Engineer: The target is a polymerase beta nucleotidyltransferase domain-containing protein from Aquificaceae.

Target sequence: MDIPEHILKKILDVLKEEGNIEKVIVFGSRVKGTSKAGSDIDIALVGENINLRQILRIGSKIEDLDLPYKVDLISYKDIKDKNLKEEIDKFGVEIELKN

Starting nanobody, numbered sequentially along the chain: QVQLVESGGGPVEAGGSLRLSCAASGRIPSDILLAWFRQAPGKEREFLSVLFWSNGRTSIADSVKGRFTMSRDPAKITVYLQMNGLKPEDTAVYYCAAVLRKYDDGDHGKYRISDWGQGTQVTVSS

This is the structural model for those sequences.
Amino acid sequence: MDIPEHILKKILDVLKEEGNIEKVIVFGSRVKGTSKAGSDIDIALVGENINLRQILRIGSKIEDLDLPYKVDLISYKDIKDKNLKEEIDKFGVEIELKN
Amino acid sequence: QVQLVESGGGPVEAGGSLRLSCAASGRIPSDILLAWFRQAPGKEREFLSVLFWSNGRTSIADSVKGRFTMSRDPAKITVYLQMNGLKPEDTAVYYCAAVLRKYDDGDHGKYRISDWGQGTQVTVSS
């Protein structure tokens, strides 16, 4: 996965604060081996009752980290696009947040 | 880029009302979302509400539901936050934010906060 460890840790620390998010799936170019230095970080959230309000709250916290990366968020259960779902299922890197 | 300008903040007595405005300009996607956040001294920024520009649908945070409402003026690309029954704990800087829905080929939207306004101060006295 083409994300610096310290950057990923900062993002995961924000996500761990959300009690209803069980895991995340990193997807897109950074897990498919096609990323460039400016590529977005794509994250699918897995959990119960994830809604837009929560996604925007998380987005605000990630903005406060002032990262040199653009981070895109989507709720995995809300994905309707078959091709996106298959990409995430095939290439996605799952990270458990529960412990 | 979306430019956002908030206005309408100021001092208000507890129990009073204010209406905040956020005017959007620049390159504005038709499916943009516009959101209100606030940040009280020493606190993390708090989500308040979001409006889908395409159809005017809104979602309001539970903490202010029943007191705050969000609306729009389509002619001006302006959103409003009507704040009623204000309390001292509503004292904060209020921010407008632009939220992009990102589309890949064949994909449905990912969300990103892309732009922030400068903020407008609301101060509620007891």
């Amino acid at each position: 996965m083409d994300i610096p460890e310290h950057i990923l840790k900062k993002i995961l620390d924000v996500l761990k604060e959300e009690g209803n998010i069980e895991k995340v799936i990193v997807f897109g170019s950074r897990v498919k081996g096609t990323s460039k230095a400016g590529s977005d970080i794509d994250i699918a959230l897995v959990g119960e009752n994830i809604n837009l309000r929560q996604i925007l709250r998380i987005g605000s916290k990630i903005e406060d980290l002032d990262l040199p990366y653009k981070v895109d968020l989507i709720s995995y259960k809300d994905i309707k696009d078959k091709n996106l779902k298959e990409e995430i299922d095939k290439f996605g890197v799952e990270i458990e947040l529960k412990n | 880029q979306v430019q956002l300008v908030e206005s309408g903040g100021g001092p208000v007595e507890a129990g009073g009302s204010l209406r905040l405005s956020c005017a959007a300009s620049g390159r504005i996607p038709s499916d943009i979302l516009l959101a209100w956040f606030r940040q009280a001294p020493g606190k993390e920024r708090e989500f308040l509400s979001v409006l889908f520009w395409s159809n005017g649908r809104t979602s309001i945070a539970d903490s202010v539901k029943g007191r705050f409402t969000m609306s729009r003026d389509p002619a001006k690309i302006t959103v409003y936050l009507q704040m009623n029954g204000l309390k001292p704990e509503d004292t904060a800087v209020y921010y407008c934010a632009a939220v992009l829905r990102k589309y890949d080929d064949g994909d449905h939207g990912k969300y990103r906060i892309s732009d922030w306004g400068q903020g407008t101060q609301v101060t509620v006295s007891s």

Analyst: Every structure and binding change discussed here is a computational prediction rather than an experimental observation.

Engineer: The first trial is Arg112→Ile in the nanobody's CDR3. Is that a better binder, a worse one, or equivalent?

Analyst: A far worse binder, by prediction. Arg112 forms salt bridges with the target's Asp40 and Asp72 and lies against its Lys70, despite their like charges. Isoleucine cannot pair with those acids, which may explain the loss, but the variant has no reliable modelled arrangement to inspect.

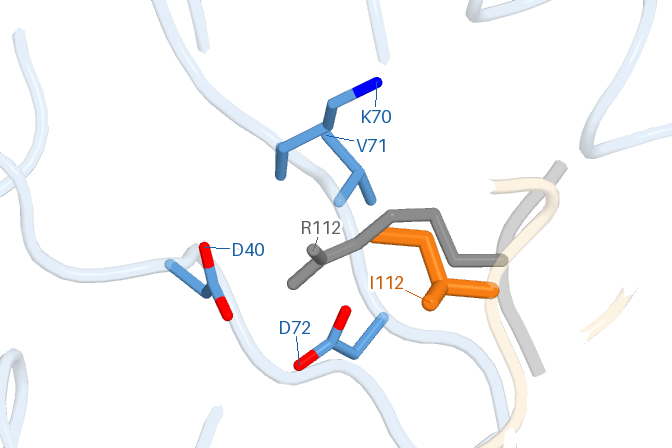
Arg112→Ile near target Asp40, Lys70 and Asp72, with the old side chain gray, the new one orange and target residues blue. In every panel, a dashed line is a polar contact in that particular model; the discussion ignores those that don't recur across predictions.

Engineer: With Arg112→Phe, is binding stronger or weaker?

Analyst: Much weaker, the prediction says, and again the complex cannot be placed with confidence. An aromatic ring apparently cannot replace a positive charge beside two target aspartates.

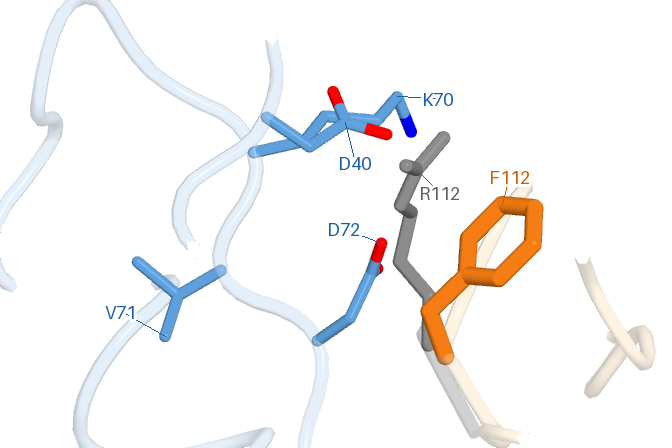
Arg112→Phe beside target Asp40, Lys70 and Asp72.

Engineer: Is binding worse or better with Lys110→Arg, also in CDR3?

Analyst: Neither; it is predicted to be about unchanged. Lys110 rests against the target's Phe27, Asp72 and Ile74 and makes a salt bridge with its Asp42. Arginine, also long and positive, keeps all of these contacts.

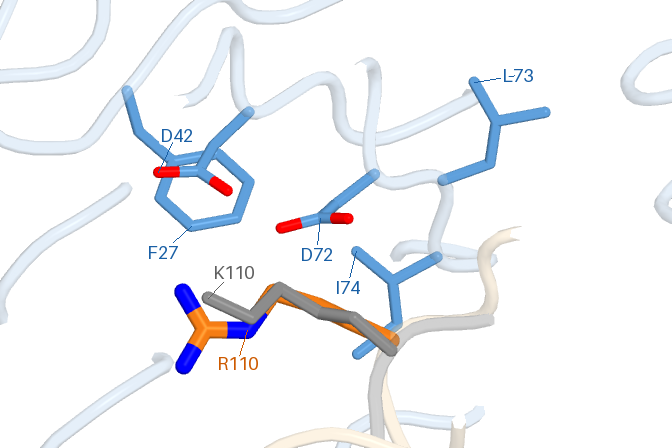
Lys110→Arg among target Phe27, Asp42, Asp72 and Ile74.

Engineer: Would the Gly106→Arg variant outcompete the template, meaning the best design so far?

Analyst: Plausibly not; they are modelled as evenly matched. Gly106, in CDR3, has no lasting contact with the target. Arginine reaches the target's Asp81 and Asn83, but without a salt bridge or an evident benefit.

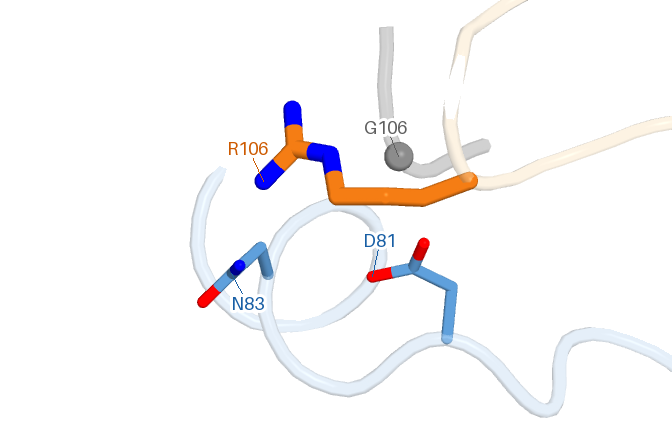
Gly106→Arg with target Asp81 and Asn83.

Engineer: How does Val50→Ile in CDR2 rate?

Analyst: Harmful, according to the prediction. Val50 sits against Leu56 on a target helix, whereas isoleucine touches Leu52 instead. Both side chains are hydrophobic, so the extra carbon probably spoils the fit.

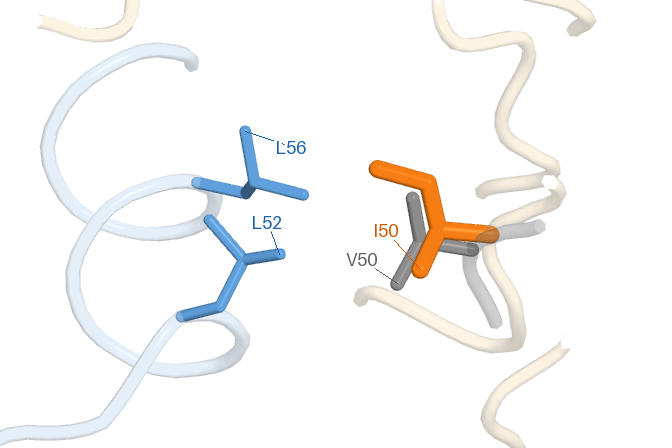
Val50→Ile next to target Leu52 and Leu56.

Engineer: Evaluate Lys110→Tyr: better, worse or equivalent?

Analyst: A worse binder, as computed. Tyrosine still touches the target's Phe27, Asp42 and Asp72, but loses the salt bridge and trades Ile74 for Leu84. The nanobody's Gly106 also gains a backbone hydrogen bond to target Asp81. The rigid ring may fit this site less well than a flexible chain.

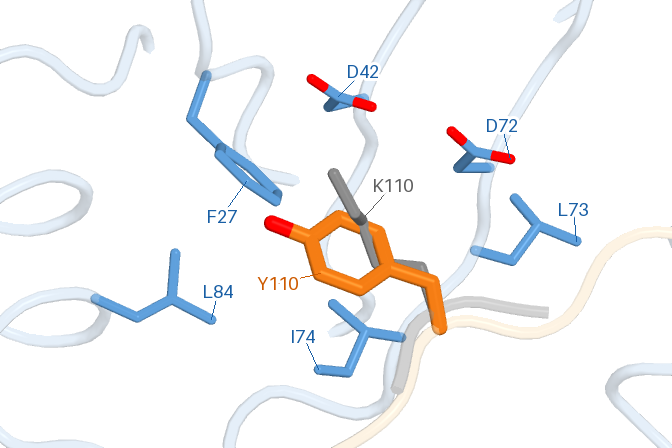
Lys110→Tyr with target Phe27, Asp42, Asp72, Ile74 and Leu84.

Engineer: Is binding stronger or weaker with Ile28→Val in CDR1?

Analyst: Neither; the predictions are about equal. Neither side chain holds a contact with the target, so this small trim leaves the interface much as it is.

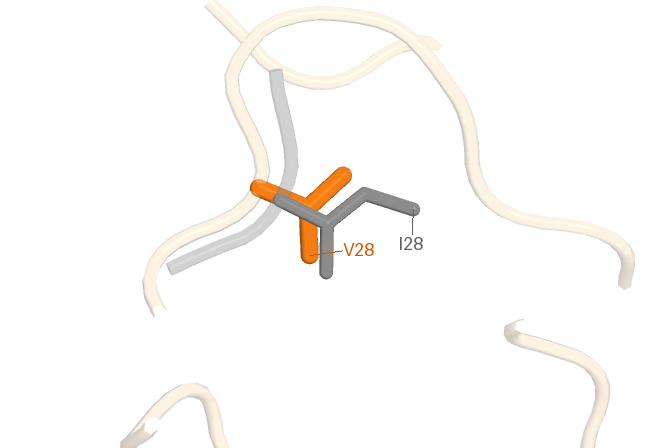
Ile28→Val, with no target residue close enough to draw.

Engineer: Does Leu100→Gly in CDR3 make binding worse or better?

Analyst: Worse, in the model. Neither residue makes a persistent target contact, so the contacts don't explain it. Glycine might loosen the loop that carries much of the interface.

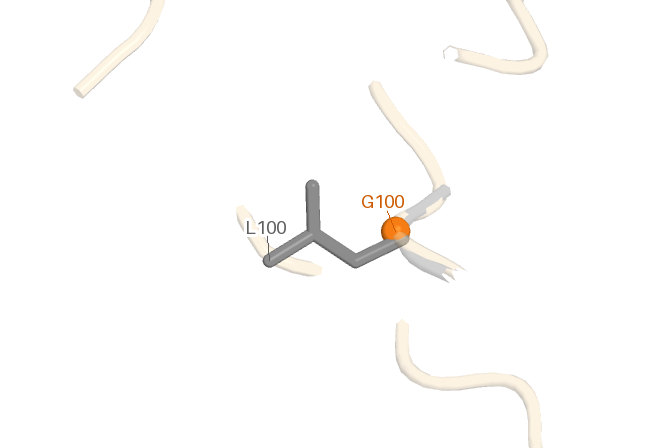
Leu100→Gly, with no target residue near enough to show.

Engineer: Would Lys110→Ile outcompete the template?

Analyst: Plausibly not; their predicted binding is similar. Isoleucine keeps the target's Asp72 and Ile74 and adds Leu84, but gives up Phe27 and the Asp42 salt bridge. Meanwhile the nanobody's Asp105 gains a salt bridge with target Lys80. Gains may offset losses, and a charge at position 110 appears dispensable.

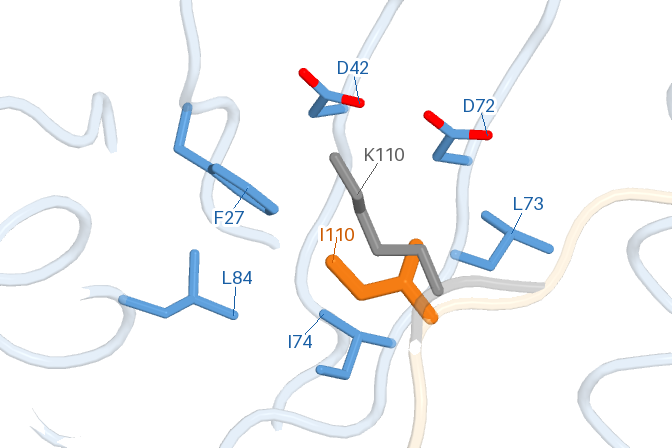
Lys110→Ile among target Phe27, Asp42, Asp72, Ile74 and Leu84.

Engineer: Rate Lys110→Met as a modification.

Analyst: Beneficial by prediction, and it becomes the template. Methionine retains the target's Phe27, Asp72 and Ile74 and touches Asp42 without a salt bridge. The nanobody's Ile113 also picks up target Glu63. A flexible, unbranched side chain probably preserves lysine's fit while avoiding the cost of burying a charge.

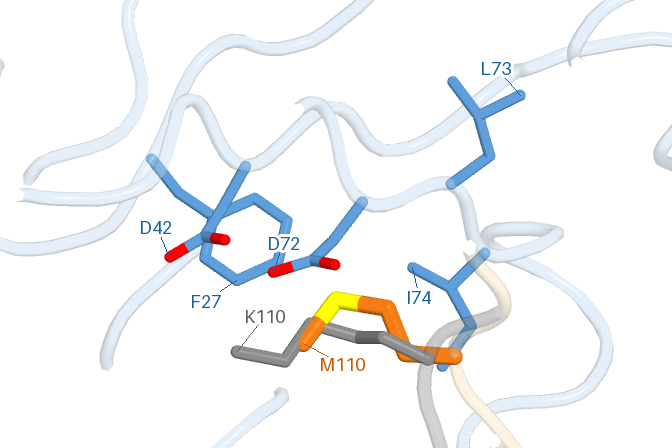
Lys110→Met beside target Phe27, Asp42, Asp72 and Ile74.

Engineer: On that template, is Tyr111→Phe in CDR3 better, worse or equivalent?

Analyst: Equivalent, as modelled. Either ring nestles against the target's Leu52 and Ile55, and the main-chain hydrogen bond to the backbone of target Leu73 persists. The hydroxyl seems to add little in this design.

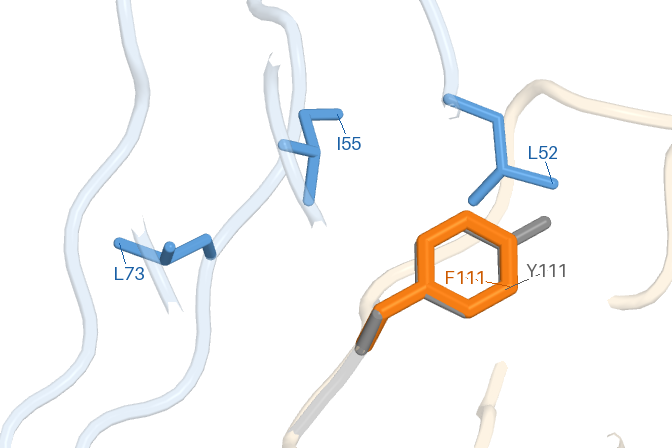
Tyr111→Phe with target Leu52, Ile55 and Leu73.

Engineer: Stronger or weaker with Ile113→Tyr, the CDR3 residue two places along?

Analyst: Weaker, the prediction says. Ile113 lies along the target helix at Gly59, Ser60 and Glu63. Tyrosine keeps these, touches Leu56 and hydrogen-bonds to its backbone, and adds a backbone hydrogen bond involving target Lys70. However, the nanobody's framework Phe37 loses Leu56, suggesting that the bulkier ring displaces a useful hydrophobic contact.

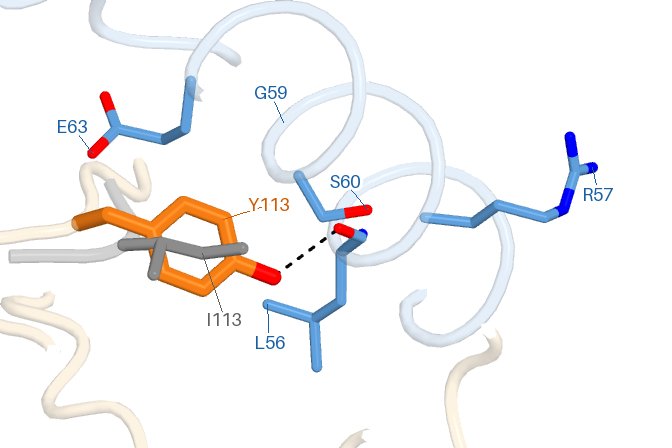
Ile113→Tyr along target Leu56, Gly59, Ser60 and Glu63.

Engineer: Is binding worse or better with Lys102→Gln in CDR3?

Analyst: Better, as computed, so this joins Met110 in the template. Lys102 forms salt bridges with the target's Asp40 and Asp72, while glutamine has no stable target contact. The nanobody's Arg112 pairs with those same acids, so a second positive charge may be crowding it. Arg112 also sheds its close like-charge encounter with target Lys70.

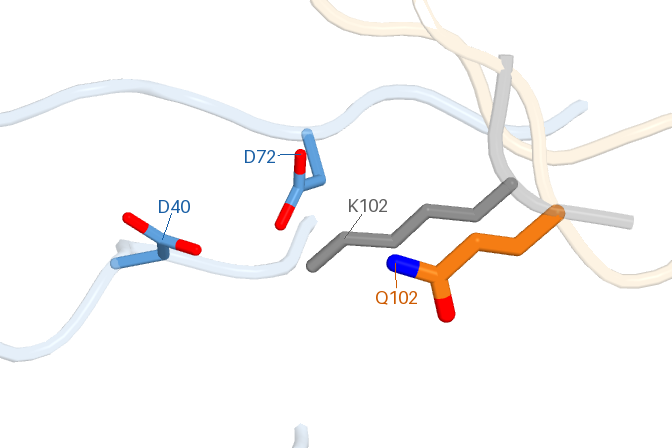
Lys102→Gln near target Asp40 and Asp72.

Engineer: With Gln102 in place, would Tyr111→Phe outcompete the template?

Analyst: No, it is predicted to lose by a wide margin. The contacts with target Leu52 and Ile55 and the backbone bond to Leu73 all remain, so they don't account for the drop. A substitution that looks neutral in one design need not be neutral in the next.

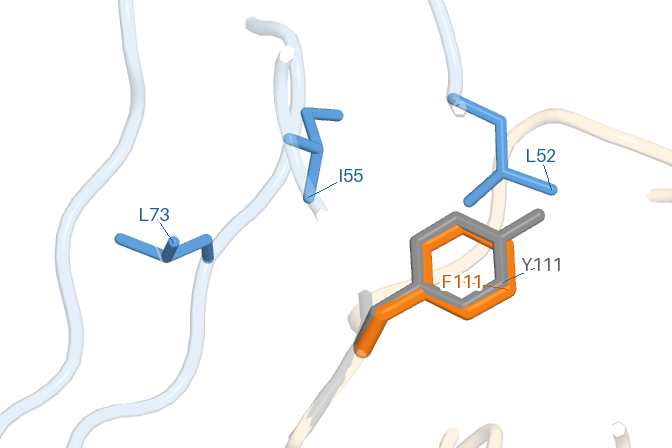
Tyr111→Phe in the Gln102 design, with target Leu52, Ile55 and Leu73.

Engineer: How would you rate Asp105→Asn in CDR3?

Analyst: Harmful, the model indicates. Asp105 rests against the target's Lys80, and asparagine lets that contact go. The two are similar in size, so the negative charge probably helps hold the loop near the lysine.

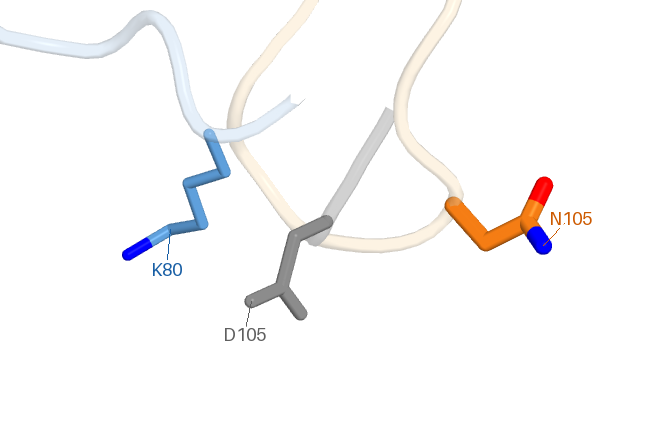
Asp105→Asn beside target Lys80.

Engineer: Evaluate Asp105→Tyr against the template.

Analyst: A far worse predicted binder. Tyrosine leaves the target's Lys80 for Ile74, Asp81 and Leu84, while the nanobody's Tyr103 loses its own hold on Asp81 and Leu84. Its Ile113 also loses target Glu63, and its Arg112 again approaches the like charge of target Lys70. The new ring seems to take a neighbor's place and unsettle the loop.

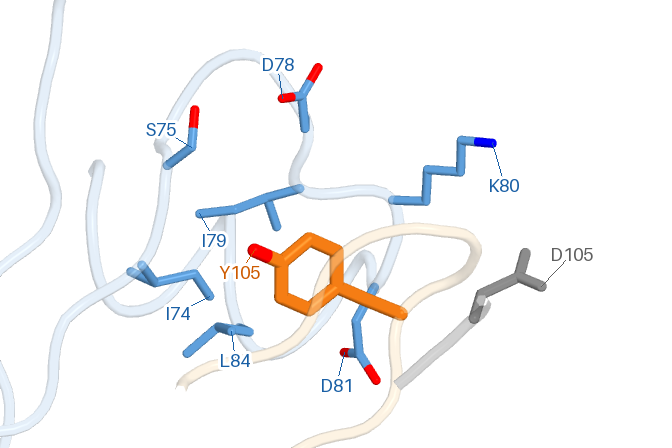
Asp105→Tyr near target Ile74, Lys80, Asp81 and Leu84, with the old binder laid onto the new pose.

Engineer: Is binding stronger or weaker with Arg112→Val?

Analyst: Much weaker, by prediction. Valine still touches the target's Asp72 but loses both salt bridges and the Lys70 contact. The nanobody's Ile113 loses target Glu63, and framework Trp116 loses its hydrogen bond to that residue. As with isoleucine and phenylalanine, a hydrophobic side chain seems unable to anchor the loop here.

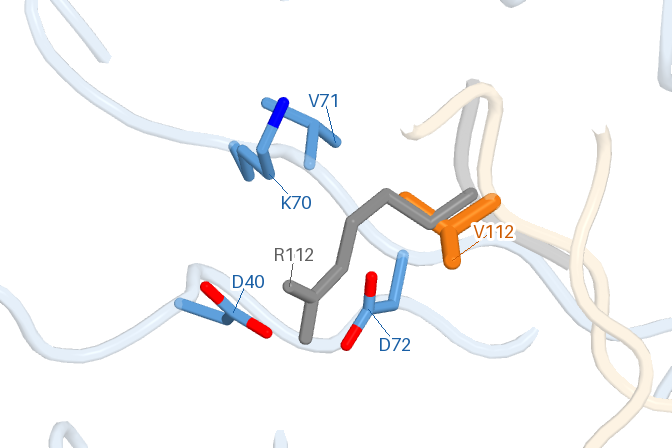
Arg112→Val with target Asp40, Lys70 and Asp72.

Engineer: Which design comes out best overall?

Analyst: The one carrying Lys102→Gln + Lys110→Met. It is predicted to bind far better than the starting nanobody, with a confidently modelled interface.

Final sequence: QVQLVESGGGPVEAGGSLRLSCAASGRIPSDILLAWFRQAPGKEREFLSVLFWSNGRTSIADSVKGRFTMSRDPAKITVYLQMNGLKPEDTAVYYCAAVLRQYDDGDHGMYRISDWGQGTQVTVSS

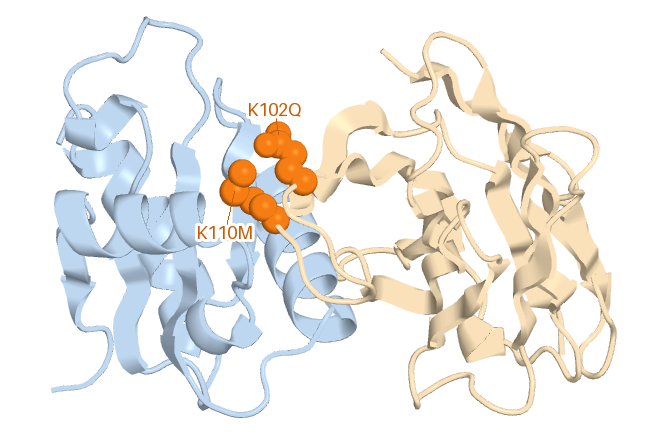
The whole final complex, with the target pale blue, the binder pale orange and the side chains that differ from the start as orange spheres.

Engineer: What does this target want from a binder?

Analyst: The predictions favor a CDR3 with arginine at 112 to pair with the target's Asp40 and Asp72, and neutral glutamine rather than a second positive charge at 102. At 110 they prefer flexible, uncharged methionine against target Phe27, Asp72 and Ile74. They also favor keeping the nanobody's Asp105 near target Lys80, and its Tyr111 against Leu52 and Ile55, backbone-bonded to Leu73.

The target helix around Leu56 and Ser60 suits closely fitted hydrophobic side chains, supplied by the nanobody's Phe37, Phe47, Val50, Val99 and Ile113. Framework Arg45 and Asp62 add salt bridges to target Asp64 and Arg53, respectively, though no trial tests them.

The predictions argue against hydrophobic replacements at 112, tyrosine at 105, 110 or 113, removing the charge at 105, isoleucine at 50, glycine at 100, and phenylalanine at 111 once Gln102 is present. Extra contacts seem to offer little when they displace ones the binder already makes.